A nanobody against the SYY-like C-terminal domain of a Bacteroidota tyrosine--tRNA ligase

An isoleucine on a short helix lay at the heart of this site, offering a hydrophobic handhold among charged neighbours. It belonged to our target, the tyrosine--tRNA ligase SYY-like C-terminal domain-containing protein from Bacteroidota. No binding measurements entered this work: every structure and every outcome was computed.

The target sequence: MNIEERDLLDIFEGVPQFDIAKSDLEPGIQIIDLLAQKSKVFQSNGEARRMLQSNAVSINKLKVTADKVLKLDDLIKGKYILVQKGKKNYFLLKVV

The starting nanobody, numbered sequentially along its chain: QVQLVESGGGLVQAGGSLRLSCAASGLTFSTYATGWFRQAPGKEREFVAAIIWDDLINYADSVKGRFTISRDNSKNTQYLQMNSLKPEDTAVYYCAAFSLSGFGFRGGGAYWGQGTQVTVSS

This is the structural model for those sequences.
């Protein structure tokens, strides 16, 4: 059974969302660049690094470290990345 | 085999309350994004409420303040407490579970119950 894109967008209604260019992901993108430069999940590279070093960041429910490189095969339904910042801050990245 | 079984629907007067339950087998709710959707005759399915794993709870604007979603992980059951019901809440209510874990492997799977009817009379 497959999740429909509509169902995903519905359950995350009201969660902050950012658009990410597909071209930024195709060669692979460093997690800090994704979360602090290509989106505003973090306000700075320093903030992102500190949270990653404290194991406070998850991508698609898996904890990640600052050396993570995201690629197209990391996407939910080929389009989405779910970011968890700390315990309760969720962001949905939509690849366009 | 995954099964989601809803119960607790029925006929109720406007202003009344109902509590829906959804018991799961074949999966563990705490590892899923779980929630409730509804569909009135001739309309598209619409989102009602969700618990994303154990942390994030979202509601559709039309039910905020009236409905409360909860989950009892020891019973592998989620609930929807519906208060201050209105005729426009009349619909079949579906329990759902969505797998959003893993980096694209087996894509996000969705499991749906068969639904329970809620009818709110004026």
């Amino acid at each position: 059974m497959n999740i429909e894109e509509r169902d995903l967008l519905d359950i995350f209604e009201g969660v902050p969302q950012f658009d990410i260019a597909k071209s930024d992901l195709e060669p692979g993108i460093q997690i800090i660049d994704l979360l602090a430069q290509k989106s505003k999940v973090f306000q700075s590279n320093g903030e992102a690094r500190r949270m990653l070093q404290s194991n406070a960041v998850s991508i698609n429910k898996l904890k990640v470290t600052a050396d993570k490189v995201l690629k197209l095969d990391d996407l939910i339904k080929g389009k989405y990345i779910l970011v968890q910042k700390g315990k309760k801050n969720y962001f949905l990245l939509k690849v366009v | 085999q995954v099964q989601l079984v809803e119960s607790g629907g029925g006929l109720v007067q406007a202003g009344g309350s109902l509590r829906l339950s959804c018991a799961a087998s074949g999966l563990t709710f705490s590892t899923y994004a779980t929630g409730w959707f509804r569909q009135a005759p001739g309309k598209e399915r619409e989102f009602v409420a969700a618990i994303i794993w154990d942390d994030l709870i979202n509601y559709a604007d039309s039910v905020k303040g009236r409905f409360t979603i909860s989950r009892d992980n020891s019973k592998n059951t989620q609930y929807l407490q519906m208060n201050s019901l209105k005729p426009e809440d009349t619909a079949v209510y579906y329990c759902a579970a969505f797998s959003l874990s893993g980096f694209g492997f087996r894509g996000g799977g969705a499991y749906w119950g068969q639904g329970t009817q809620v009818t709110v009379s004026s």

That isoleucine was I11, and the binder surrounded it with framework residues F37 and F47, A50 of CDR2 and F98 of CDR3. Nearby, the binder's E44 and R45 paired with opposite charges on the target. Each trial altered the best design so far, which we will call the reference, and was judged against it.

We began with F105Y, at a CDR3 phenylalanine that had no lasting contact with the target. The swap was predicted to be neutral. The tyrosine lay against the target's D73 and G78, and its backbone hydrogen-bonded to that of L75, but these contacts brought no advantage and the reference stayed.

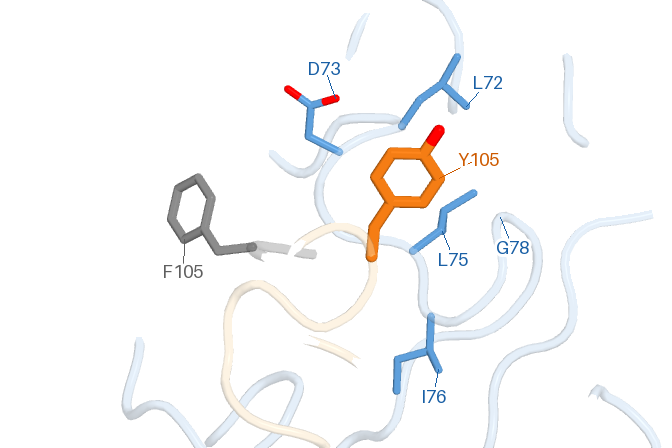
F105Y near the target's D73, L75 and G78, with the old side chain gray, the new one orange, target residues blue and the old binder overlaid on the new pose. Each close-up shows one of several predicted models, with close polar atoms joined by dashes; the text goes by what most predictions agree on, which may be fewer bonds.

The second trial, S101I, replaced a CDR3 serine that grazed the target's N60 and K61. Computed binding held level, and the serine remained. Isoleucine only brushed N60, so its added hydrophobic surface probably found little to cover.

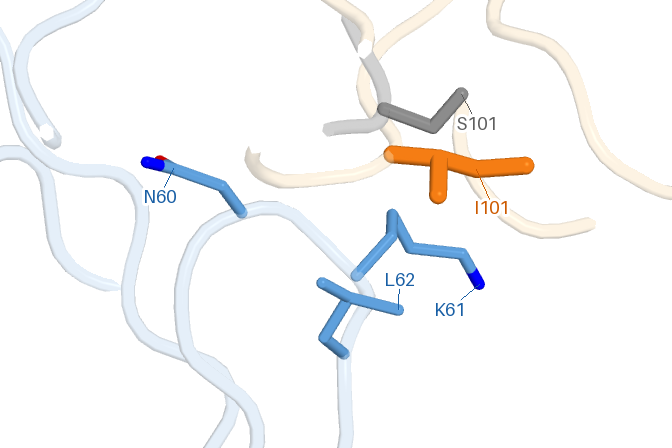
S101I beside the target's N60, K61 and L62.

Next came W53I with F98H. In CDR2, W53 had rested on the target's K61, L82 and Y90, while F98 had covered I3, D7 and I11. The pair was predicted to be deleterious and was dropped. No reliable pose emerged, so the loss could not be traced to either aromatic residue.

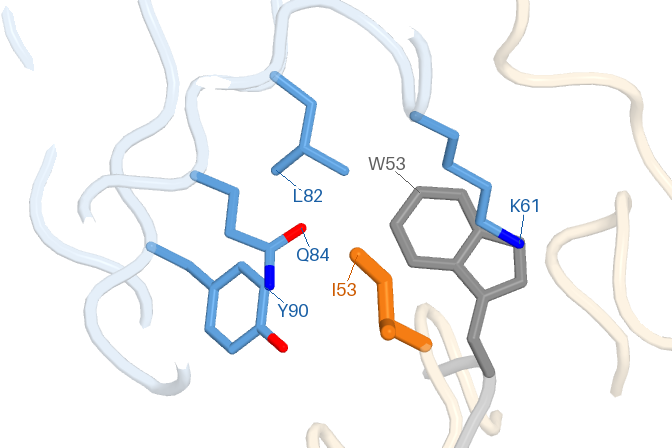
W53I with the target's K61, L82, Q84 and Y90.

The fourth trial combined I52V, at a CDR2 residue touching the target's F12, with F103R, at a CDR3 residue lying on N60 and L62. Together they were predicted to be neutral, and neither was kept. Valine still reached F12, and arginine formed a salt bridge with the target's D74, perhaps an even trade for the lost packing.

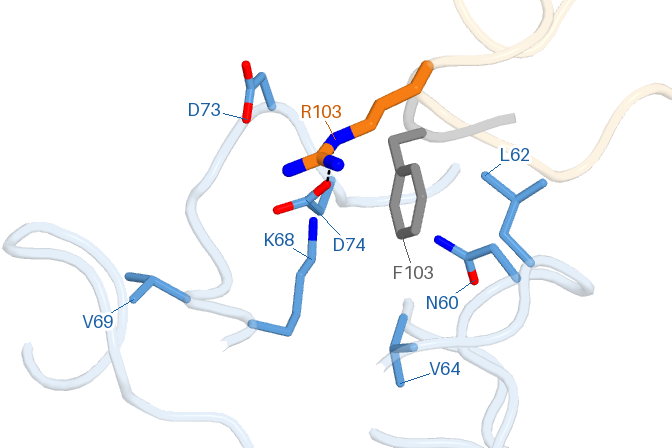
F103R among the target's N60, L62, D73 and D74.

With A110D, a CDR3 alanine resting on the target's I3 became acidic. Computed binding went up, and this design became the reference. The aspartate kept the I3 contact and formed a salt bridge with the target's K77, while the pose shifted and the binder's F103 left L62. The charge pair plausibly helped, as may the repositioning.

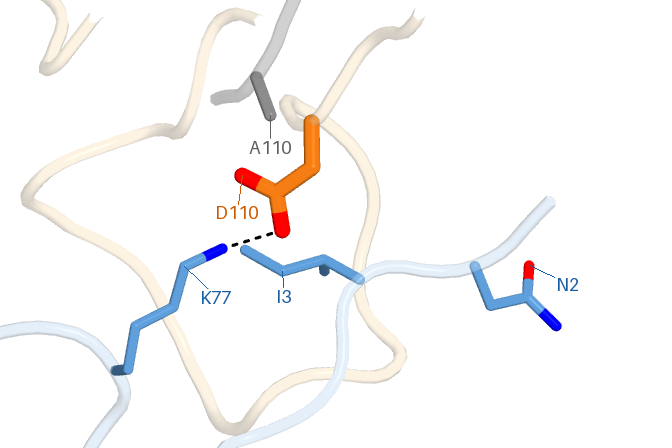
A110D near the target's N2, I3 and K77.

D110L then put leucine in place of that aspartate, with its contacts to I3 and K77. The swap was predicted to be deleterious, so aspartate stayed. The complex had no dependable pose to inspect, but the result suggested that this position needed polar interactions more than hydrophobic bulk.

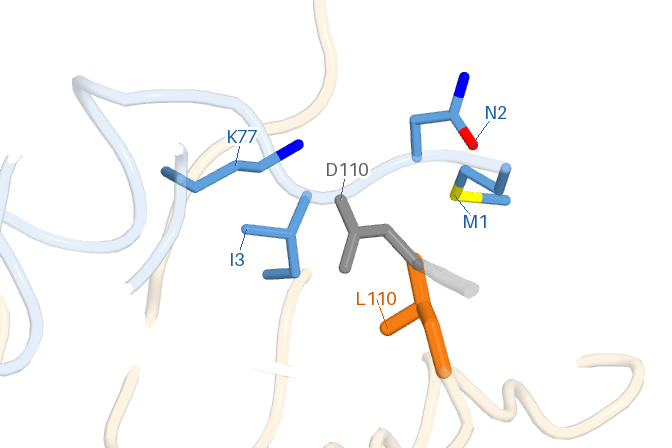
D110L with the target's M1, N2, I3 and K77.

In CDR2, N58L replaced an asparagine that hydrogen-bonded to the target's backbone at I11 and E13. This was predicted to be beneficial and was carried forward. Leucine settled onto I11, F12 and V15; the binder's F37 gained contact with I3, while A50 and I52 lost packing around I11 and F12. Covering this hydrophobic patch was apparently worth more than the hydrogen bonding.

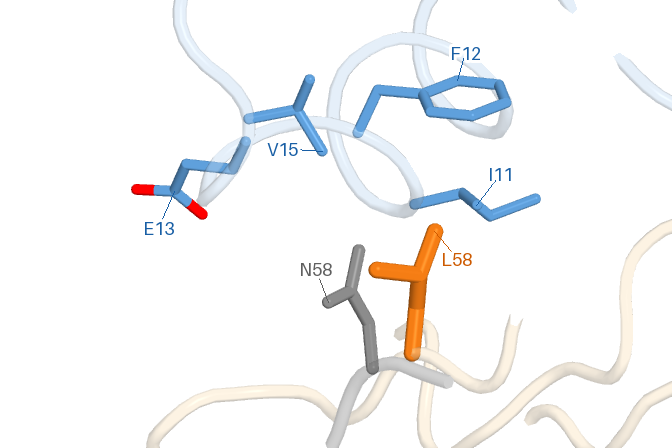
N58L against the target's I11, F12, E13 and V15.

The eighth trial, I52F, enlarged a residue that now only skimmed the target's F12. Computed binding went down, and the reference was unchanged. The ring did pack against I11 and F12, so the contacts offered no explanation.

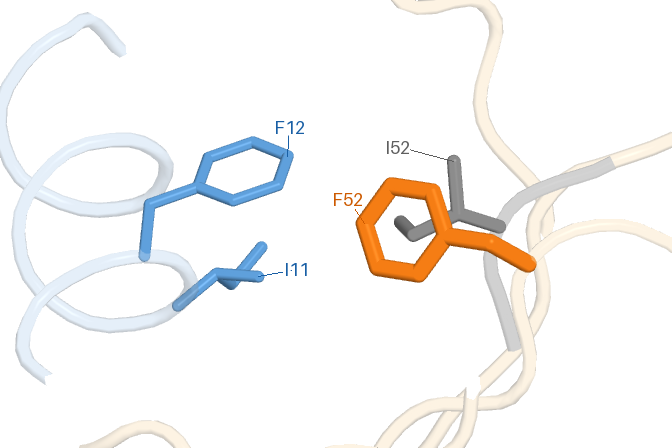
I52F beside the target's I11 and F12.

L56E placed a charge where a CDR2 leucine leaned on the target's Y90. Computed binding went down sharply, and leucine was retained. Glutamate still lay on Y90, and the binder's W53 gained contact with Y90 while leaving N60. A carboxylate probably paid for shedding water against the ring, with no salt bridge to the nearby lysines in return.

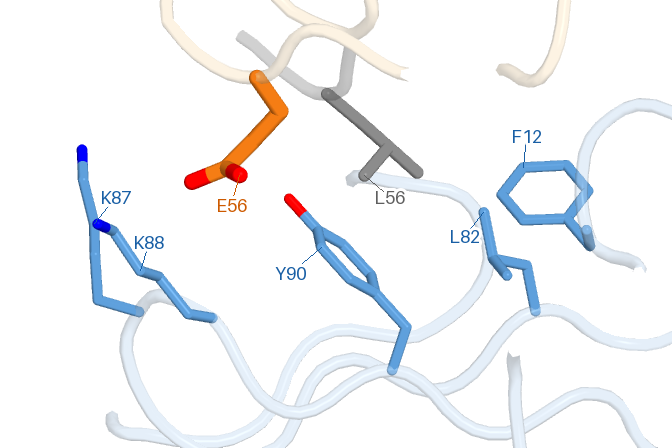
L56E near the target's F12, K87, K88 and Y90.

L100R altered a CDR3 leucine that packed against the target's I76. It was predicted to be strongly deleterious and was discarded. Arginine lay on L62 instead, and the pose moved: the binder's F103 reached L8, but F37 lost I3, F98 lost I11 and W53 lost N60. A long, charged side chain seemed to disturb packing well beyond its own position.

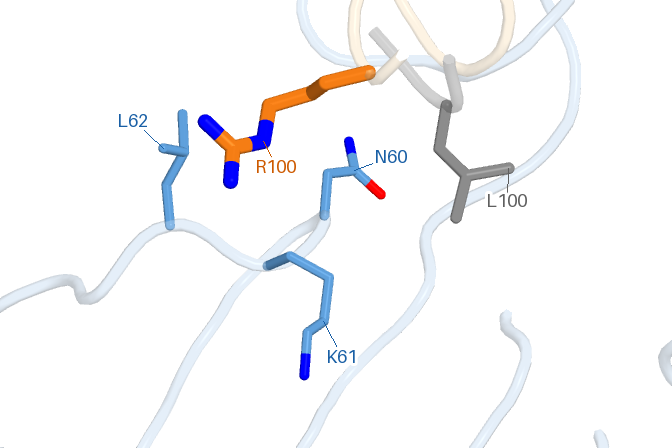
L100R near the target's N60, K61 and L62, with the old binder overlaid on the new pose.

F98G removed the CDR3 ring that covered the target's I3 and I11. Computed binding went down steeply, so phenylalanine stayed. Glycine scarcely reached I3, and the binder's F37 lost that residue too. The binder's R45 gave up its hydrogen bond to the backbone of N2 and came near the like-charged R6. The ring had probably filled a hydrophobic space that steadied its neighbours.

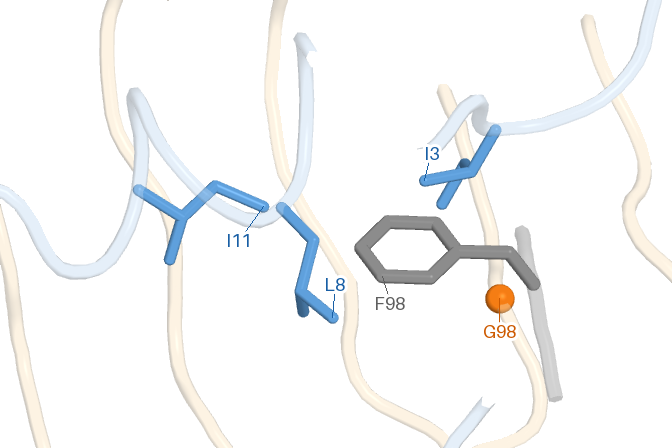
F98G with the target's I3, L8 and I11.

L58E exchanged the leucine on the target's I11, F12 and V15 for glutamate. The swap was predicted to be deleterious and was not adopted. Glutamate made only glancing contact with I11, G14 and V15, and the binder's F105 came off K77. With leucine ahead of both asparagine and glutamate, this patch appeared to prefer a nonpolar partner.

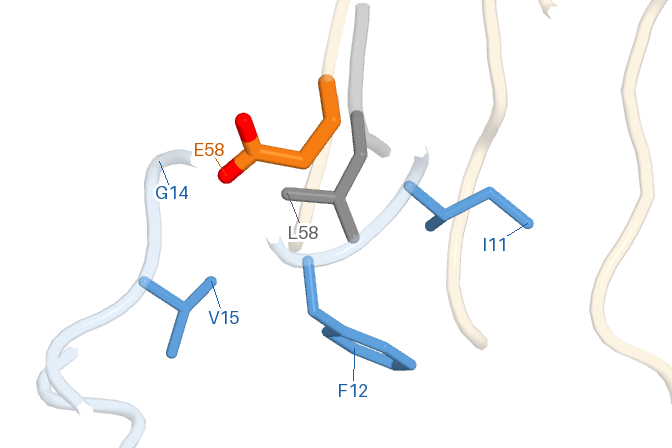
L58E beside the target's I11, F12, G14 and V15.

The thirteenth trial paired I52F, at the isoleucine skimming the target's F12, with G108W, at a CDR3 glycine without stable target contact. Computed binding went up, and both swaps entered the reference. In a shifted pose, W108 lay across L8, I76 and K77, and F52 across I11, F12 and Y90. The binder's T31 and D54 gained hydrogen bonds to K61 and K88, W53 traded N60 and L82 for Q84, and F37 left I3. Since I52F alone had been deleterious in the predictions, adding tryptophan made the difference, probably by covering more hydrophobic surface, though it was never tried without F52.

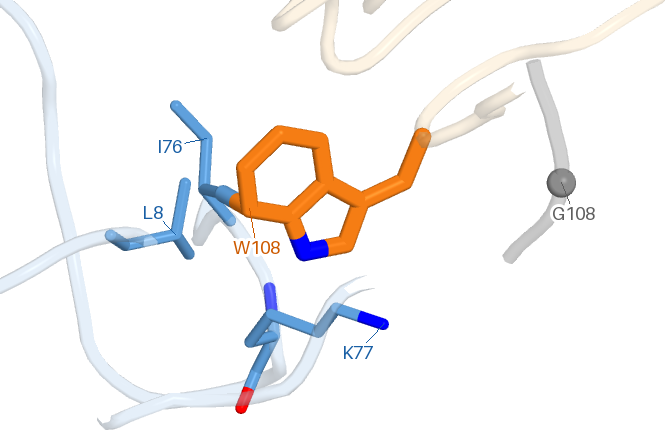
G108W among the target's L8, I76 and K77, with the old binder overlaid on the new pose.

W53R with W108G then replaced the tryptophan on the target's K61 and Q84 and the one on L8, I76 and K77. The combination was predicted to be strongly deleterious, and both tryptophans stayed. Arginine hardly touched K61, a like charge, and glycine held no contact. Despite some new contacts elsewhere, the binder's hydrogen bonds from T31 to K61 and D54 to K88 vanished, as did F52's packing on Y90. Either swap could have been responsible.

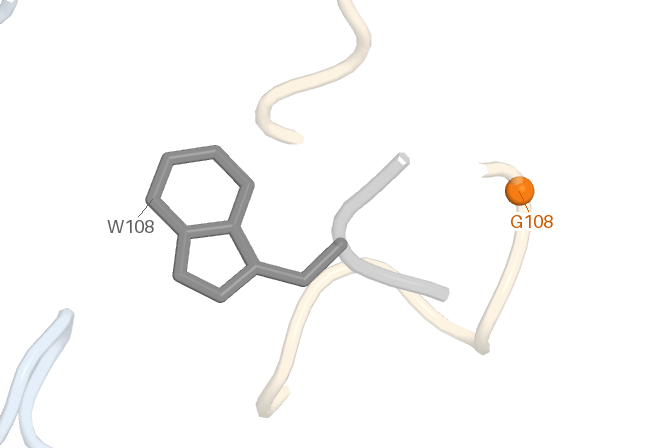
W108G, with the old binder overlaid on the new pose and no target residue near enough to draw.

D55E and S101E came together, at a CDR2 aspartate just brushing the target's K88 and a CDR3 serine just brushing N60. They were predicted to be beneficial, giving a new reference. E55 remained marginal, whereas E101 packed against the target's K61 and formed a salt bridge with it. The binder's L58 also regained F12, and W108 reached I3. The salt bridge, which isoleucine could not offer at 101, was a plausible cause, but neither swap was tested alone.

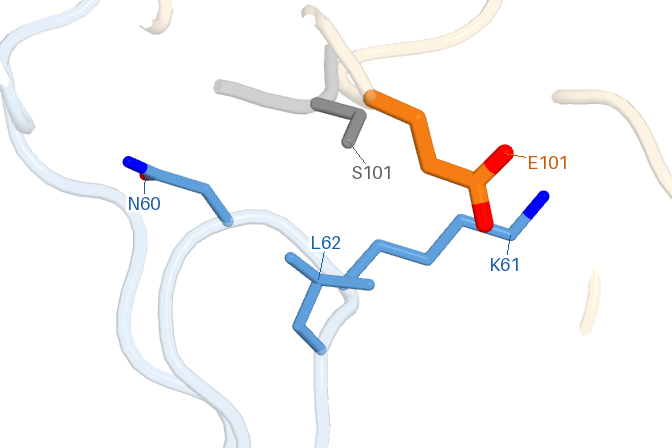
S101E beside the target's N60, K61 and L62.

Another trial joined D54E to W108G. In CDR2, D54 had packed against the target's K88 and Y90, hydrogen-bonding to the backbone of the first and to the second, while W108 had covered I3, L8 and I76. Computed binding went down a long way, and the pair was rejected. Neither new residue kept a steady contact, and the pose shifted, with the binder's T31, F52 and W53 losing K61, Y90 and Q84 respectively. Glutamate may have been too long, though losing the tryptophan might have been enough.

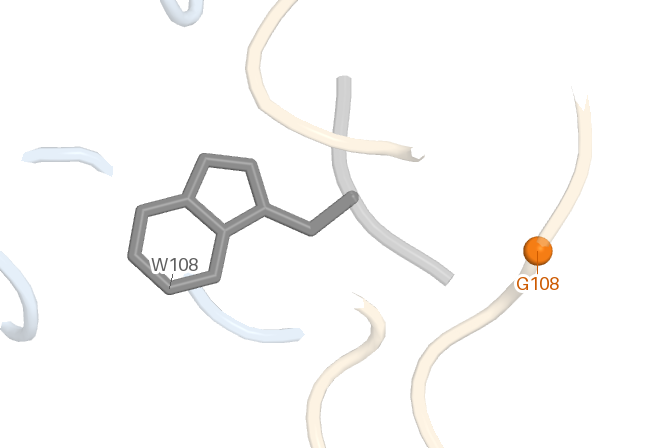
W108G, with the old binder overlaid on the new pose and no target residue within drawing range.

D110H replaced the aspartate, which by now had left K77 to lie against the target's N2 and I3 and hydrogen-bond to the I3 backbone. The swap was predicted to be strongly deleterious and was set aside. Histidine hydrogen-bonded to the target's E4 instead, and the binder's R45 lost its hold on M1 and N2. As with leucine, a larger side chain without negative charge seemed ill suited to this spot.

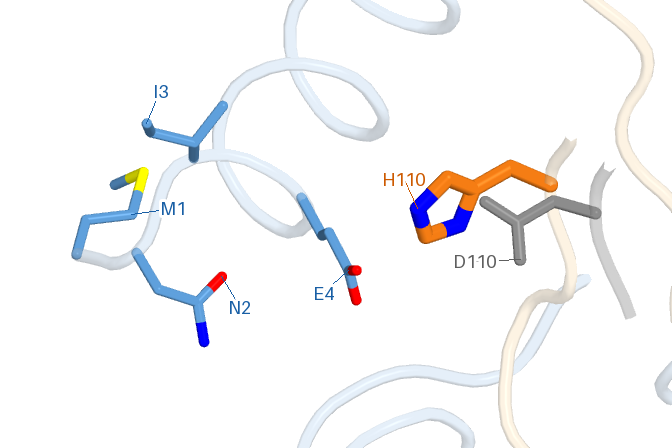
D110H with the target's M1, N2, I3 and E4.

The best design overall was therefore the reference from the fifteenth trial, carrying I52F, D55E, N58L, S101E, G108W and A110D. Its computed binding was far above that of the start, and its interface was predicted with confidence.

Its sequence: QVQLVESGGGLVQAGGSLRLSCAASGLTFSTYATGWFRQAPGKEREFVAAIFWDELILYADSVKGRFTISRDNSKNTQYLQMNSLKPEDTAVYYCAAFSLEGFGFRGWGDYWGQGTQVTVSS

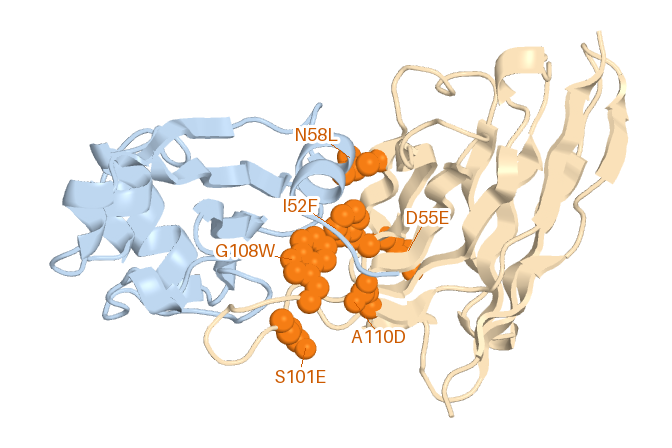
The whole final complex, with the target pale blue, the binder pale orange and the side chains that differ from the start as orange spheres.

So what did this target want? Above all, the predictions favored hydrophobic cover for its I3, I11, F12 and V15, supplied by the binder's F98, L58 and L100 alongside framework F37 and F47. They favored leucine at binder position 56 against the target's Y90, and tryptophan at 108 over L8 and I76, with phenylalanine at 52 succeeding only in that tryptophan's company.

Around this core, the predictions favored a short acid at binder position 110, by the target's N-terminal backbone. Glutamate at 101 facing K61, along with W53 and D54, also belonged to the favored design, though the evidence for each came from paired swaps. The predictions argued against glutamate at 56 or 58, arginine at 100, glycine at 98, and leucine or histidine at 110. Charges fared best where they found a polar partner and left the hydrophobic packing intact.